# Nanobody design against an FCP1 homology domain

The target is an FCP1 homology domain-containing protein from Bacillota.

Target sequence: MHFYELMKKLTEDKKTIIYVDMDGVIASYDFGKPLDFKNKRPLTTNIKILSKLCNLKNVELHILSVCRFNNEVNEKNEWLNKYAPFFEKDKRTIIPKESYPHYSSKELKLNYLKSLKNDEQIIFIDDDNEVLRTVRNGLKDIILYQDSELID

Starting nanobody, numbered sequentially along its chain: QVQLQESGGGLVQPGGSLRLSCAASGRISSTNVKSWFRQAPGKEREFVAVASRGGSRTFYADSVQGRFTVSRDDAKNTVYLQMNSLKPEDTAVYYCAISLSSGPFGIIDYWGQGTQVTVSS

Computed backbone of the complex, before any changes:
């Protein structure tokens, strides 16, 4: 079943918020040495698939991403304006680690998702198996997908 | 420009309670995210609690869950931290913080000056 059709089925009767990571899901991942984010290549196939979800009446698309420094928040927002503007500005959560120094990226993502006291269905898409494992272990009712599941 | 002033800190015995207040001056909207952080001597500043827009969503660090309650009074531009069952490990300078972003855990745009909480027998 294509990912779009799966999302259409899962959301036809449930208000759903879909949180999408940036690095490795919609922007290229660079092992060991991150590039200046404004120069990261868009993963155009994944972006195209995600953009179709905007057509689903019960779906709200959000970004959930972590960066190191406060100034990278603006860089990620400008990148989204250029390559994935369907993620509306007030639906972008980009967490700068320098404001939360005791937490790893996976902990920040888990803590954000735990803060959503949901009467809504929550879906989270990430490329990092350790993030997905951390979220699965910390939250029972969240639906998780790896980025590889976007492509049929 | 927003200025933040914490109050209500002090010395308290283990098991005791304190209520911290953070008064904000300047323009603050109910859409701002309000949070509390703390810093113990020799340690990095750590997250304690957050009250999202209108106070409808709250989140607490595991170390304070069930003992601390964050609340806000947007009409008075004030955020509160009720601290119960205090432990020596809660000894720290407590900071009020405001984010202009739409959700919790965004950039902290304004920091308070801090108020000392000391828990000892």
């Amino acid at each position: 079943m294509h990912f779009y059709e799966l999302m259409k089925k899962l959301t036809e009767d449930k208000k759903t918020i879909i949180y999408v990571d940036m690095d490795g899901v919609i922007a290229s991942y660079d092992f060991g040495k991150p590039l200046d984010f404004k120069n990261k290549r868009p993963l155009t196939t994944n972006i195209k698939i995600l953009s179709k979800l905007c057509n689903l009446k019960n779906v709200e698309l959000h970004i959930l991403s972590v960066c190191r420094f406060n100034n990278e928040v603006n860089e990620k927002n400008e990148w989204l304006n250029k390559y994935a503007p369907f993620f509306e500005k007030d639906k972008r959560t980009i967490i700068p680690k320098e404001s939360y120094p005791h937490y790893s990226s996976k902990e920040l993502k888990l803590n954000y998702l735990k803060s959503l006291k949901n009467d809504e269905q929550i879906i989270f898409i990430d490329d990092d198996n350790e993030v997905l494992r951390t979220v699965r272990n910390g939250l029972k009712d969240i639906i998780l997908y790896q980025d590889s599941e976007l492509i049929d | 420009q927003v200025q933040l002033q914490e109050s209500g800190g002090g010395l308290v015995q283990p098991g005791g309670s304190l209520r911290l207040s953070c008064a904000a001056s300047g323009r603050i909207s109910s859409t701002n995210v309000k949070s509390w952080f703390r810093q113990a001597p020799g340690k990095e500043r750590e997250f304690v609690a957050v009250a999202s827009r209108g106070g409808s969503r709250t989140f607490y660090a595991d170390s304070v869950q069930g003992r601390f309650t964050v609340s806000r009074d947007d009409a008075k531009n004030t955020v509160y931290l009720q601290m119960n069952s205090l432990k020596p490990e809660d000894t720290a300078v407590y900071y009020c913080a405001i984010s202009l972003s739409s959700g919790p855990f965004g950039i902290i745009d304004y920091w308070g000056q801090g108020t000392q909480v000391t828990v000892s027998s």

All structures and binding changes here are computed predictions, not laboratory measurements.

## The CDR2 and CDR3 loops

The first design changes the binder with Ser56Gly in CDR2 and Ile107Val in CDR3. Ser56 has no steady target contact, while Ile107 rests against the target's Asn70, Val73 and Pro96. The prediction is impaired binding, so the starting nanobody remains the parent sequence, the best design so far. The variant has no reliable pose, and neither change can be singled out as the cause.

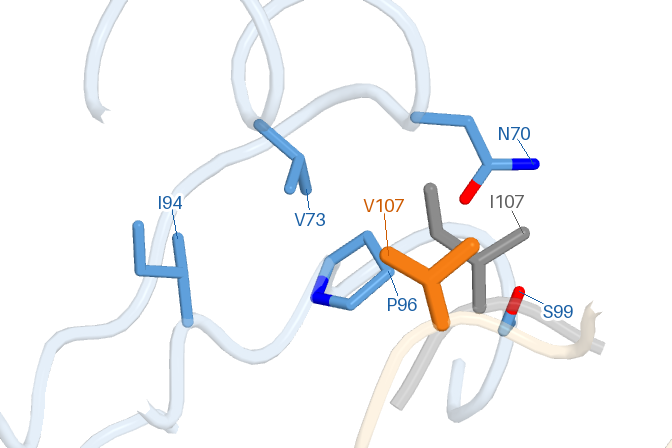
Ile107Val near the target's Asn70, Val73 and Pro96, with the old side chain in gray, the new one in orange and target residues in blue. The close-ups each come from a single predicted structure, whose polar contacts are dashed; some don't hold up in repeat predictions, and the text doesn't count them.

The next design pairs Leu100Arg with Gly103Lys, at CDR3 positions that have no steady hold on the target. This variant is predicted to engage the target far more strongly, and it becomes the parent sequence. Lys103 hydrogen-bonds to the backbone of the target's Asp90 and lies along Lys91, Arg92 and Thr93. The binder's Arg100 makes no steady contact, and its Arg57 leaves the target's Leu116. Lysine's long, amine-tipped chain plausibly reaches a surface that glycine cannot, though the pair alone does not settle the credit.

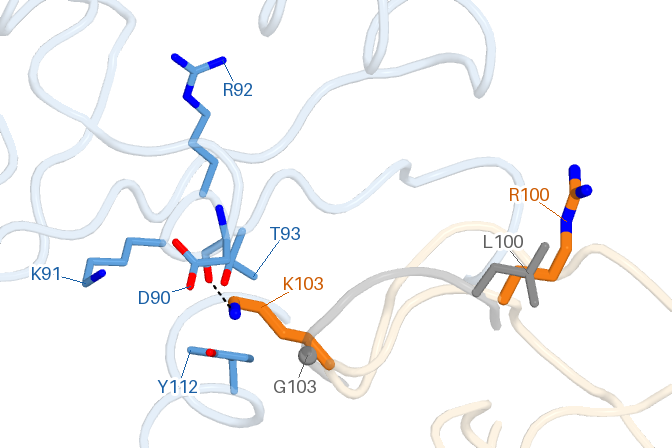
Gly103Lys and Leu100Arg, shown with the target's Asp90, Lys91, Arg92 and Thr93.

Pro104Val and Ile108Met alter CDR3 residues that lean on the target's Tyr112 and Tyr100, respectively. The modelled grip neither tightens nor loosens appreciably, and the parent sequence is kept. Val104 only grazes Tyr112 and Ser115, Met108 only grazes Ser99 and Tyr100, and Lys103 loses the target's Thr93. These hydrophobic replacements seem tolerable together but offer no advantage.

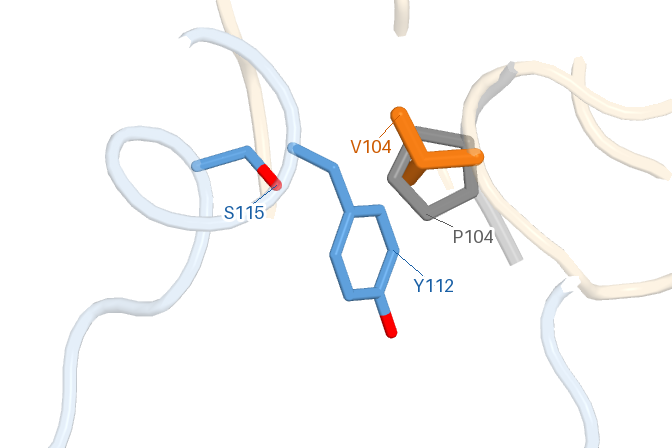
Pro104Val beside the target's Tyr112 and Ser115.

In the design with Phe59Leu and Gly106Leu, both loops change. The binder's Phe59 lies on a target helix at Asn111, Lys114 and Ser115, and Gly106 makes a backbone hydrogen bond to the target's Tyr100. The computed result is greatly impaired binding, and both changes are dropped. No dependable pose emerges. Leucine lacks the flat ring of Phe59 and adds bulk where Gly106 has no side chain, so either change could be responsible.

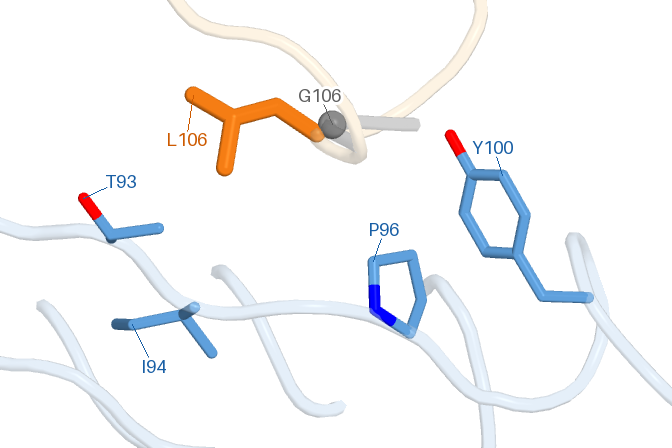
Gly106Leu near the target's Thr93, Ile94, Pro96 and Tyr100.

## The middle of CDR3

Pro104Met comes next, together with Phe105Tyr. The binder's Pro104 touches the target's Tyr112, and Phe105 nestles among Ile95, Tyr100, Asn111 and Tyr112. The variant is expected to bind much less strongly than the parent sequence, which stays. Its placement on the target is uncertain. Methionine may loosen a loop that proline stiffens, or tyrosine's hydroxyl may fit poorly in a largely hydrophobic pocket.

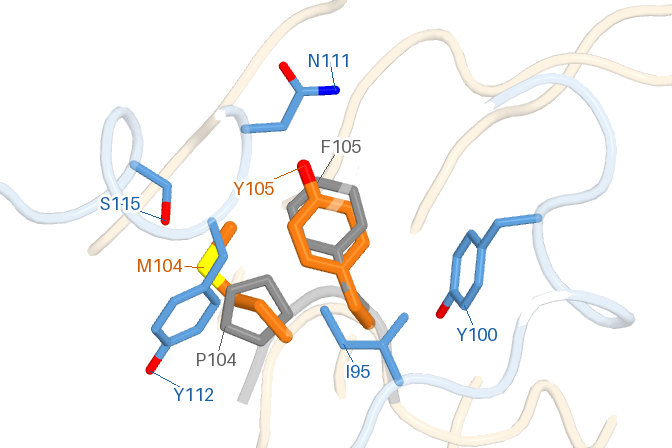
Pro104Met and Phe105Tyr with the target's Ile95, Tyr100, Asn111 and Tyr112.

Another design combines Pro104Thr and Gly106Tyr, replacing the proline against the target's Tyr112 and the glycine bonded to its Tyr100. The predicted grip loosens sharply, and neither change is kept. With no trustworthy pose, the cause is a matter of inference. Glycine permits close approach and unusual backbone angles, both of which tyrosine could prevent, but threonine may contribute too.

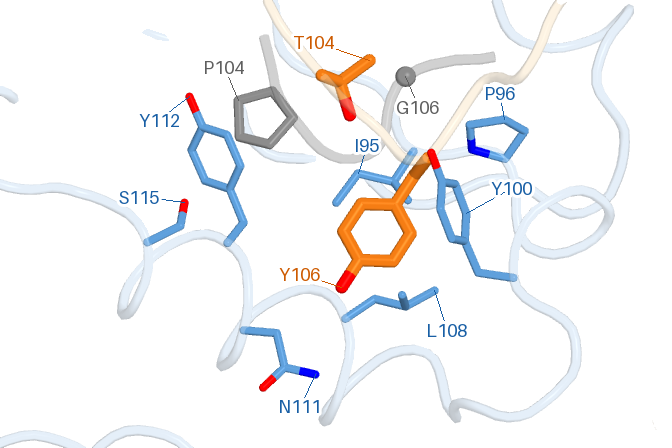
Gly106Tyr and Pro104Thr, laid onto the parent sequence's pose, near the target's Ile95, Pro96, Tyr100 and Tyr112.

Gly106Tyr is then paired with Phe105Asp. The original binder residues supply the backbone bond to the target's Tyr100 and the ring among Ile95, Tyr100, Asn111 and Tyr112. Modelling gives severely impaired binding, so the parent sequence stands. Again there is no clear pose. Burying aspartate's charge among hydrophobic groups is generally costly, although Tyr106 could also account for the loss.

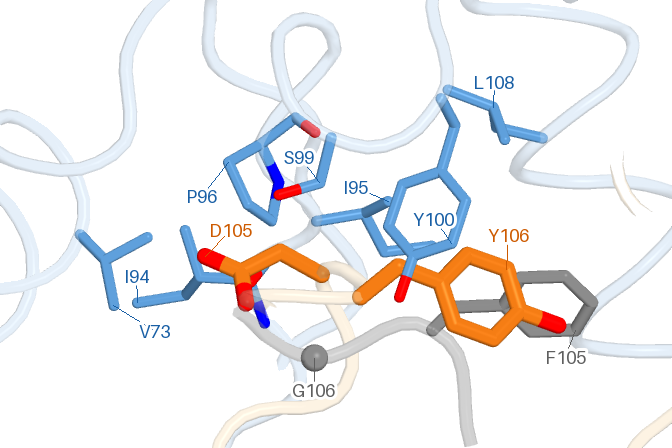
Phe105Asp and Gly106Tyr, laid onto the parent sequence's pose, near the target's Ile95, Pro96, Tyr100 and Leu108.

Phe105Trp, made alone, enlarges the binder's ring in the pocket lined by the target's Ile95, Tyr100, Asn111 and Tyr112. This variant is predicted to engage the target far less strongly and is set aside. Trp105 keeps those partners, reaches Leu108 and forms a backbone hydrogen bond to Tyr100. However, the binder's Lys103 loses Thr93, and its Pro104 loses Tyr112. The larger ring probably displaces the neighboring part of the loop, so extra contact at one position need not help the whole interface.

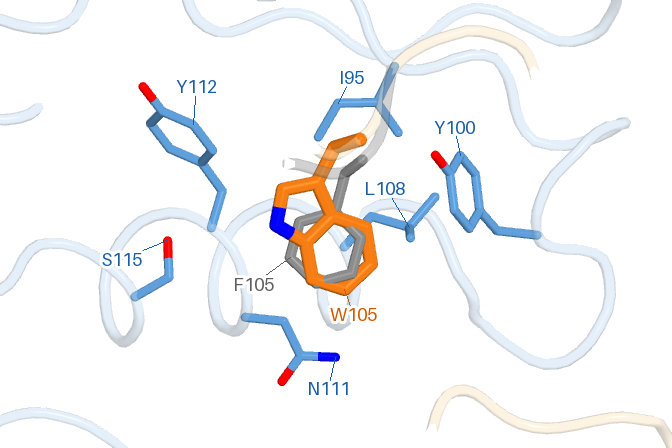
Phe105Trp among the target's Ile95, Tyr100, Leu108, Asn111 and Tyr112.

Lys103Leu replaces the binder residue that hydrogen-bonds to the target's Asp90 backbone and runs along Lys91, Arg92 and Thr93. The computed grip becomes much looser, so lysine stays. The variant cannot be placed reliably. Leucine is shorter and its side chain cannot donate a hydrogen bond, which suggests that reach and a polar tip matter here. The result also supports Lys103 as a major source of the earlier gain.

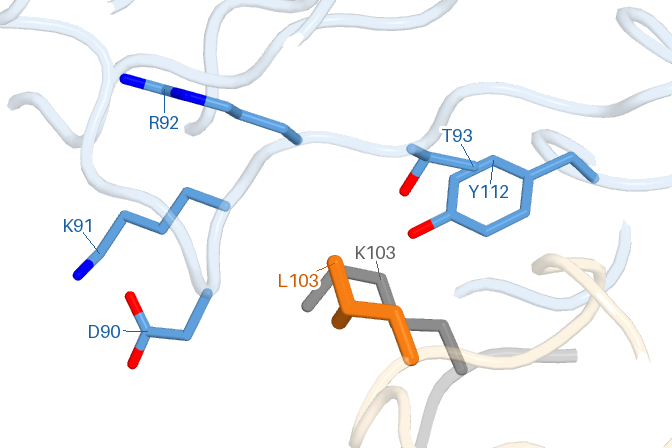
Lys103Leu beside the target's Asp90, Lys91, Arg92 and Thr93.

The following design carries Phe105Asn and Ile107Leu. In the parent sequence, Phe105 occupies its pocket between the target's Ile95, Tyr100, Asn111 and Tyr112, while Ile107 meets Asn70 and Val73. The forecast is greatly impaired binding, and the pair is discarded. No convincing pose appears. Small, polar asparagine would probably leave the pocket underfilled, and leucine's different branching may add to the cost.

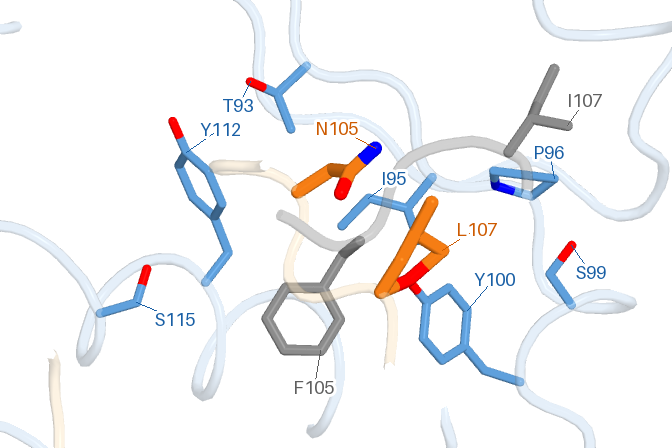
Phe105Asn and Ile107Leu near the target's Ile95, Pro96, Tyr100 and Tyr112.

## CDR2 and the later part of CDR3

Thr58Gln changes a CDR2 residue with no steady target contact, and the accompanying Ile108Leu changes one that rests on the target's Tyr100. The variant is expected to bind less strongly than the parent sequence, which is retained. Gln58 likewise has no steady partner, while Leu108 sits against the target's Ser99 and Tyr100. These contacts do not explain the decline.

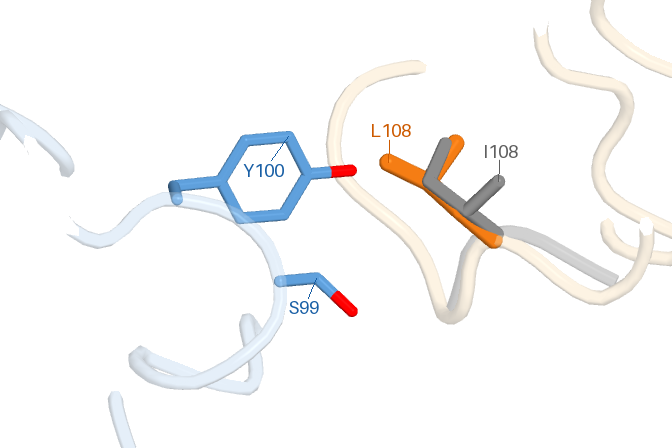
Ile108Leu beside the target's Ser99 and Tyr100.

Ile108His alters only the binder side chain at that same contact with the target's Tyr100. The modelled grip loosens greatly, and isoleucine stays. His108 merely brushes Tyr100, and the binder's Lys103 loses the target's Thr93. A flat, polar ring seems a poor substitute for an aliphatic side chain here. Light contact alone cannot be the explanation, since the Met108 design also had it with little effect.

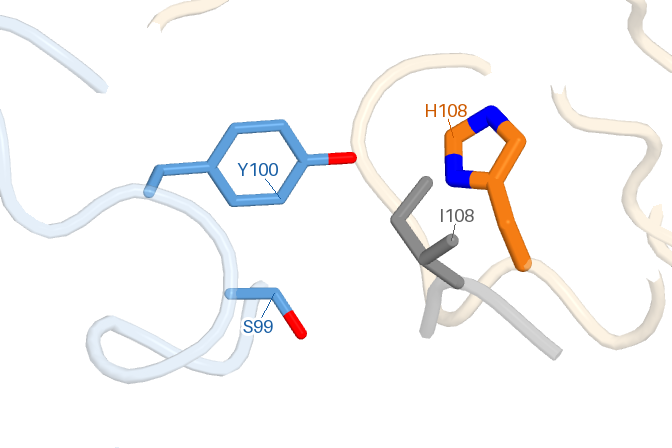
Ile108His beside the target's Ser99 and Tyr100.

Phe59Trp enlarges the CDR2 ring that lies on the target's Asn111, Lys114 and Ser115. The prediction is heavily impaired binding, so the parent sequence is unchanged. The variant has no reliable pose. Because this is the only change, aromatic character is evidently not enough, and the helix surface probably suits phenylalanine's particular size and shape.

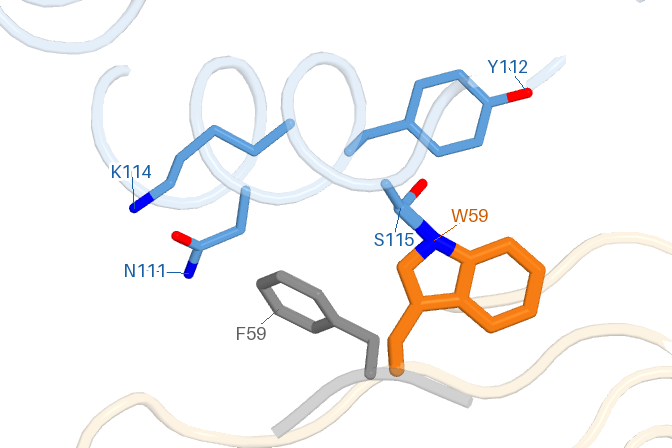
Phe59Trp near the target's Asn111, Tyr112, Lys114 and Ser115.

Ile107Val is now made alone, shortening the binder side chain that meets the target's Asn70 and Val73. The variant is predicted to engage the target more strongly and becomes the parent sequence. Val107 touches Asn70 and Pro96. Valine keeps isoleucine's branching near the backbone with one carbon fewer, which may let the loop settle more comfortably. The first design also carried this change, so its decline may reflect Ser56Gly or the different CDR3 sequence around it.

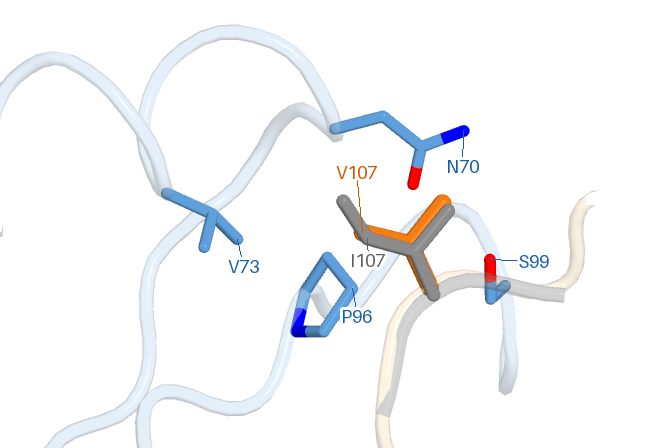
Ile107Val with the target's Asn70, Val73, Pro96 and Ser99.

The next design has Thr58Asn and Ile108Asp. The binder's Thr58 has no steady contact, whereas Ile108 now lies against the target's Ser99 and Tyr100 and makes a backbone hydrogen bond to Ser99. The expected grip loosens sharply, and neither change is carried forward. No dependable pose is found. A charge at position 108 plausibly disrupts hydrophobic packing on Tyr100, though Asn58 may share the blame.

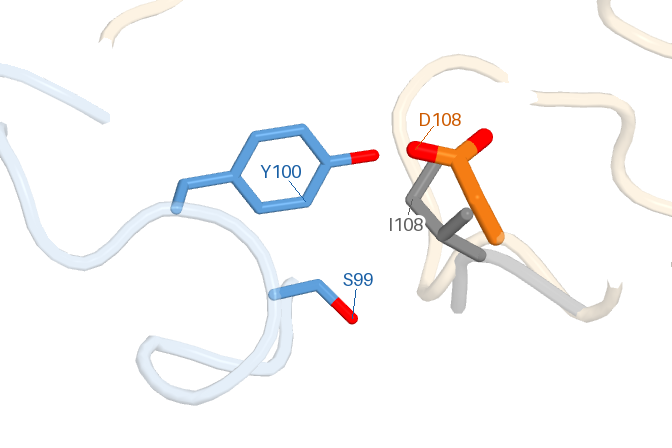
Ile108Asp, laid onto the parent sequence's pose, beside the target's Ser99 and Tyr100.

Gly106His and Val107Leu change neighboring binder residues, one bonded through its backbone to the target's Tyr100 and the other touching Asn70 and Pro96. Modelling indicates greatly impaired binding, and the parent sequence remains. The variant's position on the target is uncertain. Both changes add bulk, so crowding is a reasonable guess, but their effects cannot be separated.

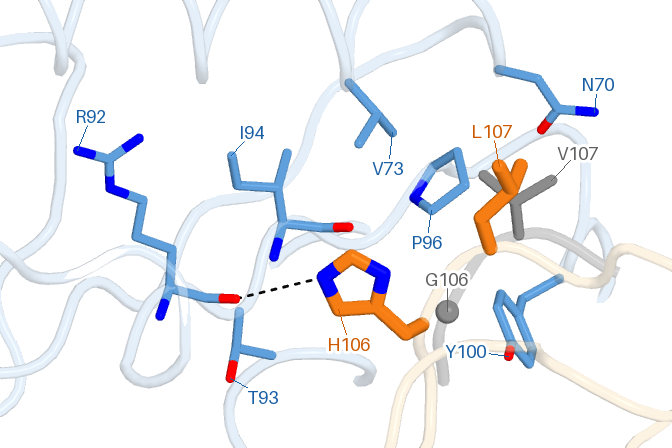
Gly106His and Val107Leu near the target's Asn70, Val73, Pro96 and Tyr100.

## CDR1 and CDR2

Val33Thr in CDR1 and Gly55Ser in CDR2 add hydroxyl groups at binder positions with no steady target contact. The variant is predicted to bind more strongly than the parent sequence, and both changes are kept. Thr33 still has no steady partner, and Ser55 just brushes the target's Lys117. So light a contact does not explain the gain, which may come from an effect of either change on loop shape.

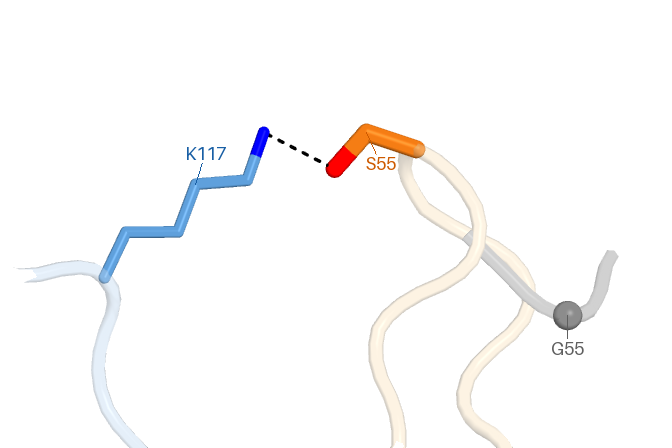
Gly55Ser beside the target's Lys117, with the previous binder laid onto the new pose.

## The whole interface

This last design is the best overall. It carries Val33Thr, Gly55Ser, Leu100Arg, Gly103Lys and Ile107Val, and it is predicted to bind far better than the starting nanobody, with a confidently modelled interface.

Final sequence: QVQLQESGGGLVQPGGSLRLSCAASGRISSTNTKSWFRQAPGKEREFVAVASRGSSRTFYADSVQGRFTVSRDDAKNTVYLQMNSLKPEDTAVYYCAISRSSKPFGVIDYWGQGTQVTVSS

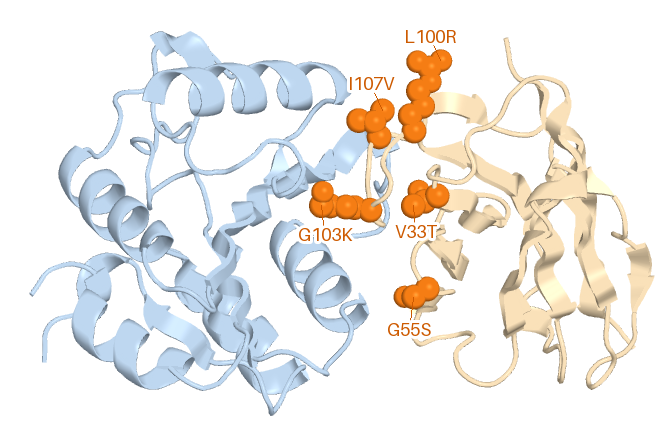
The final complex, with the target in pale blue, the binder in pale orange and side chains that differ from the start as orange spheres.

The predictions favor a binder whose CDR3 fits closely around the target's Tyr100. Position 103 is best served by lysine, long and polar enough to reach the Asp90 backbone while lying on Thr93. Position 105 favors phenylalanine among Ile95, Tyr100, Asn111 and Tyr112. Pro104 rests on Tyr112, though valine is tolerated there alongside Met108. Gly106 supplies a backbone bond to Tyr100, and compact Val107 fits against Asn70, Val73 and Pro96. Position 108 favors an aliphatic residue such as isoleucine, which packs on Tyr100 and bonds through its backbone to Ser99.

Outside CDR3, the predictions favor phenylalanine at binder position 59, against the target's Asn111, Lys114 and Ser115. Arg57 hydrogen-bonds to the Ser115 backbone and touches Lys117, and Asp62 forms a salt bridge with Lys114. The framework residues Phe37, Glu44, Glu46 and Phe47 meet the target's Tyr100, Pro101, His102 and Tyr103, respectively. None of these supporting residues except Phe59 is varied, so their preferences remain open.

The clearest things to avoid, according to the predictions, are tryptophan at binder position 59 or 105, leucine at 103 and histidine at 108. Bulky residues at 106, leucine at 107, polar replacements at 105 and aspartate at 108 also look unfavorable, although each appears only alongside another change.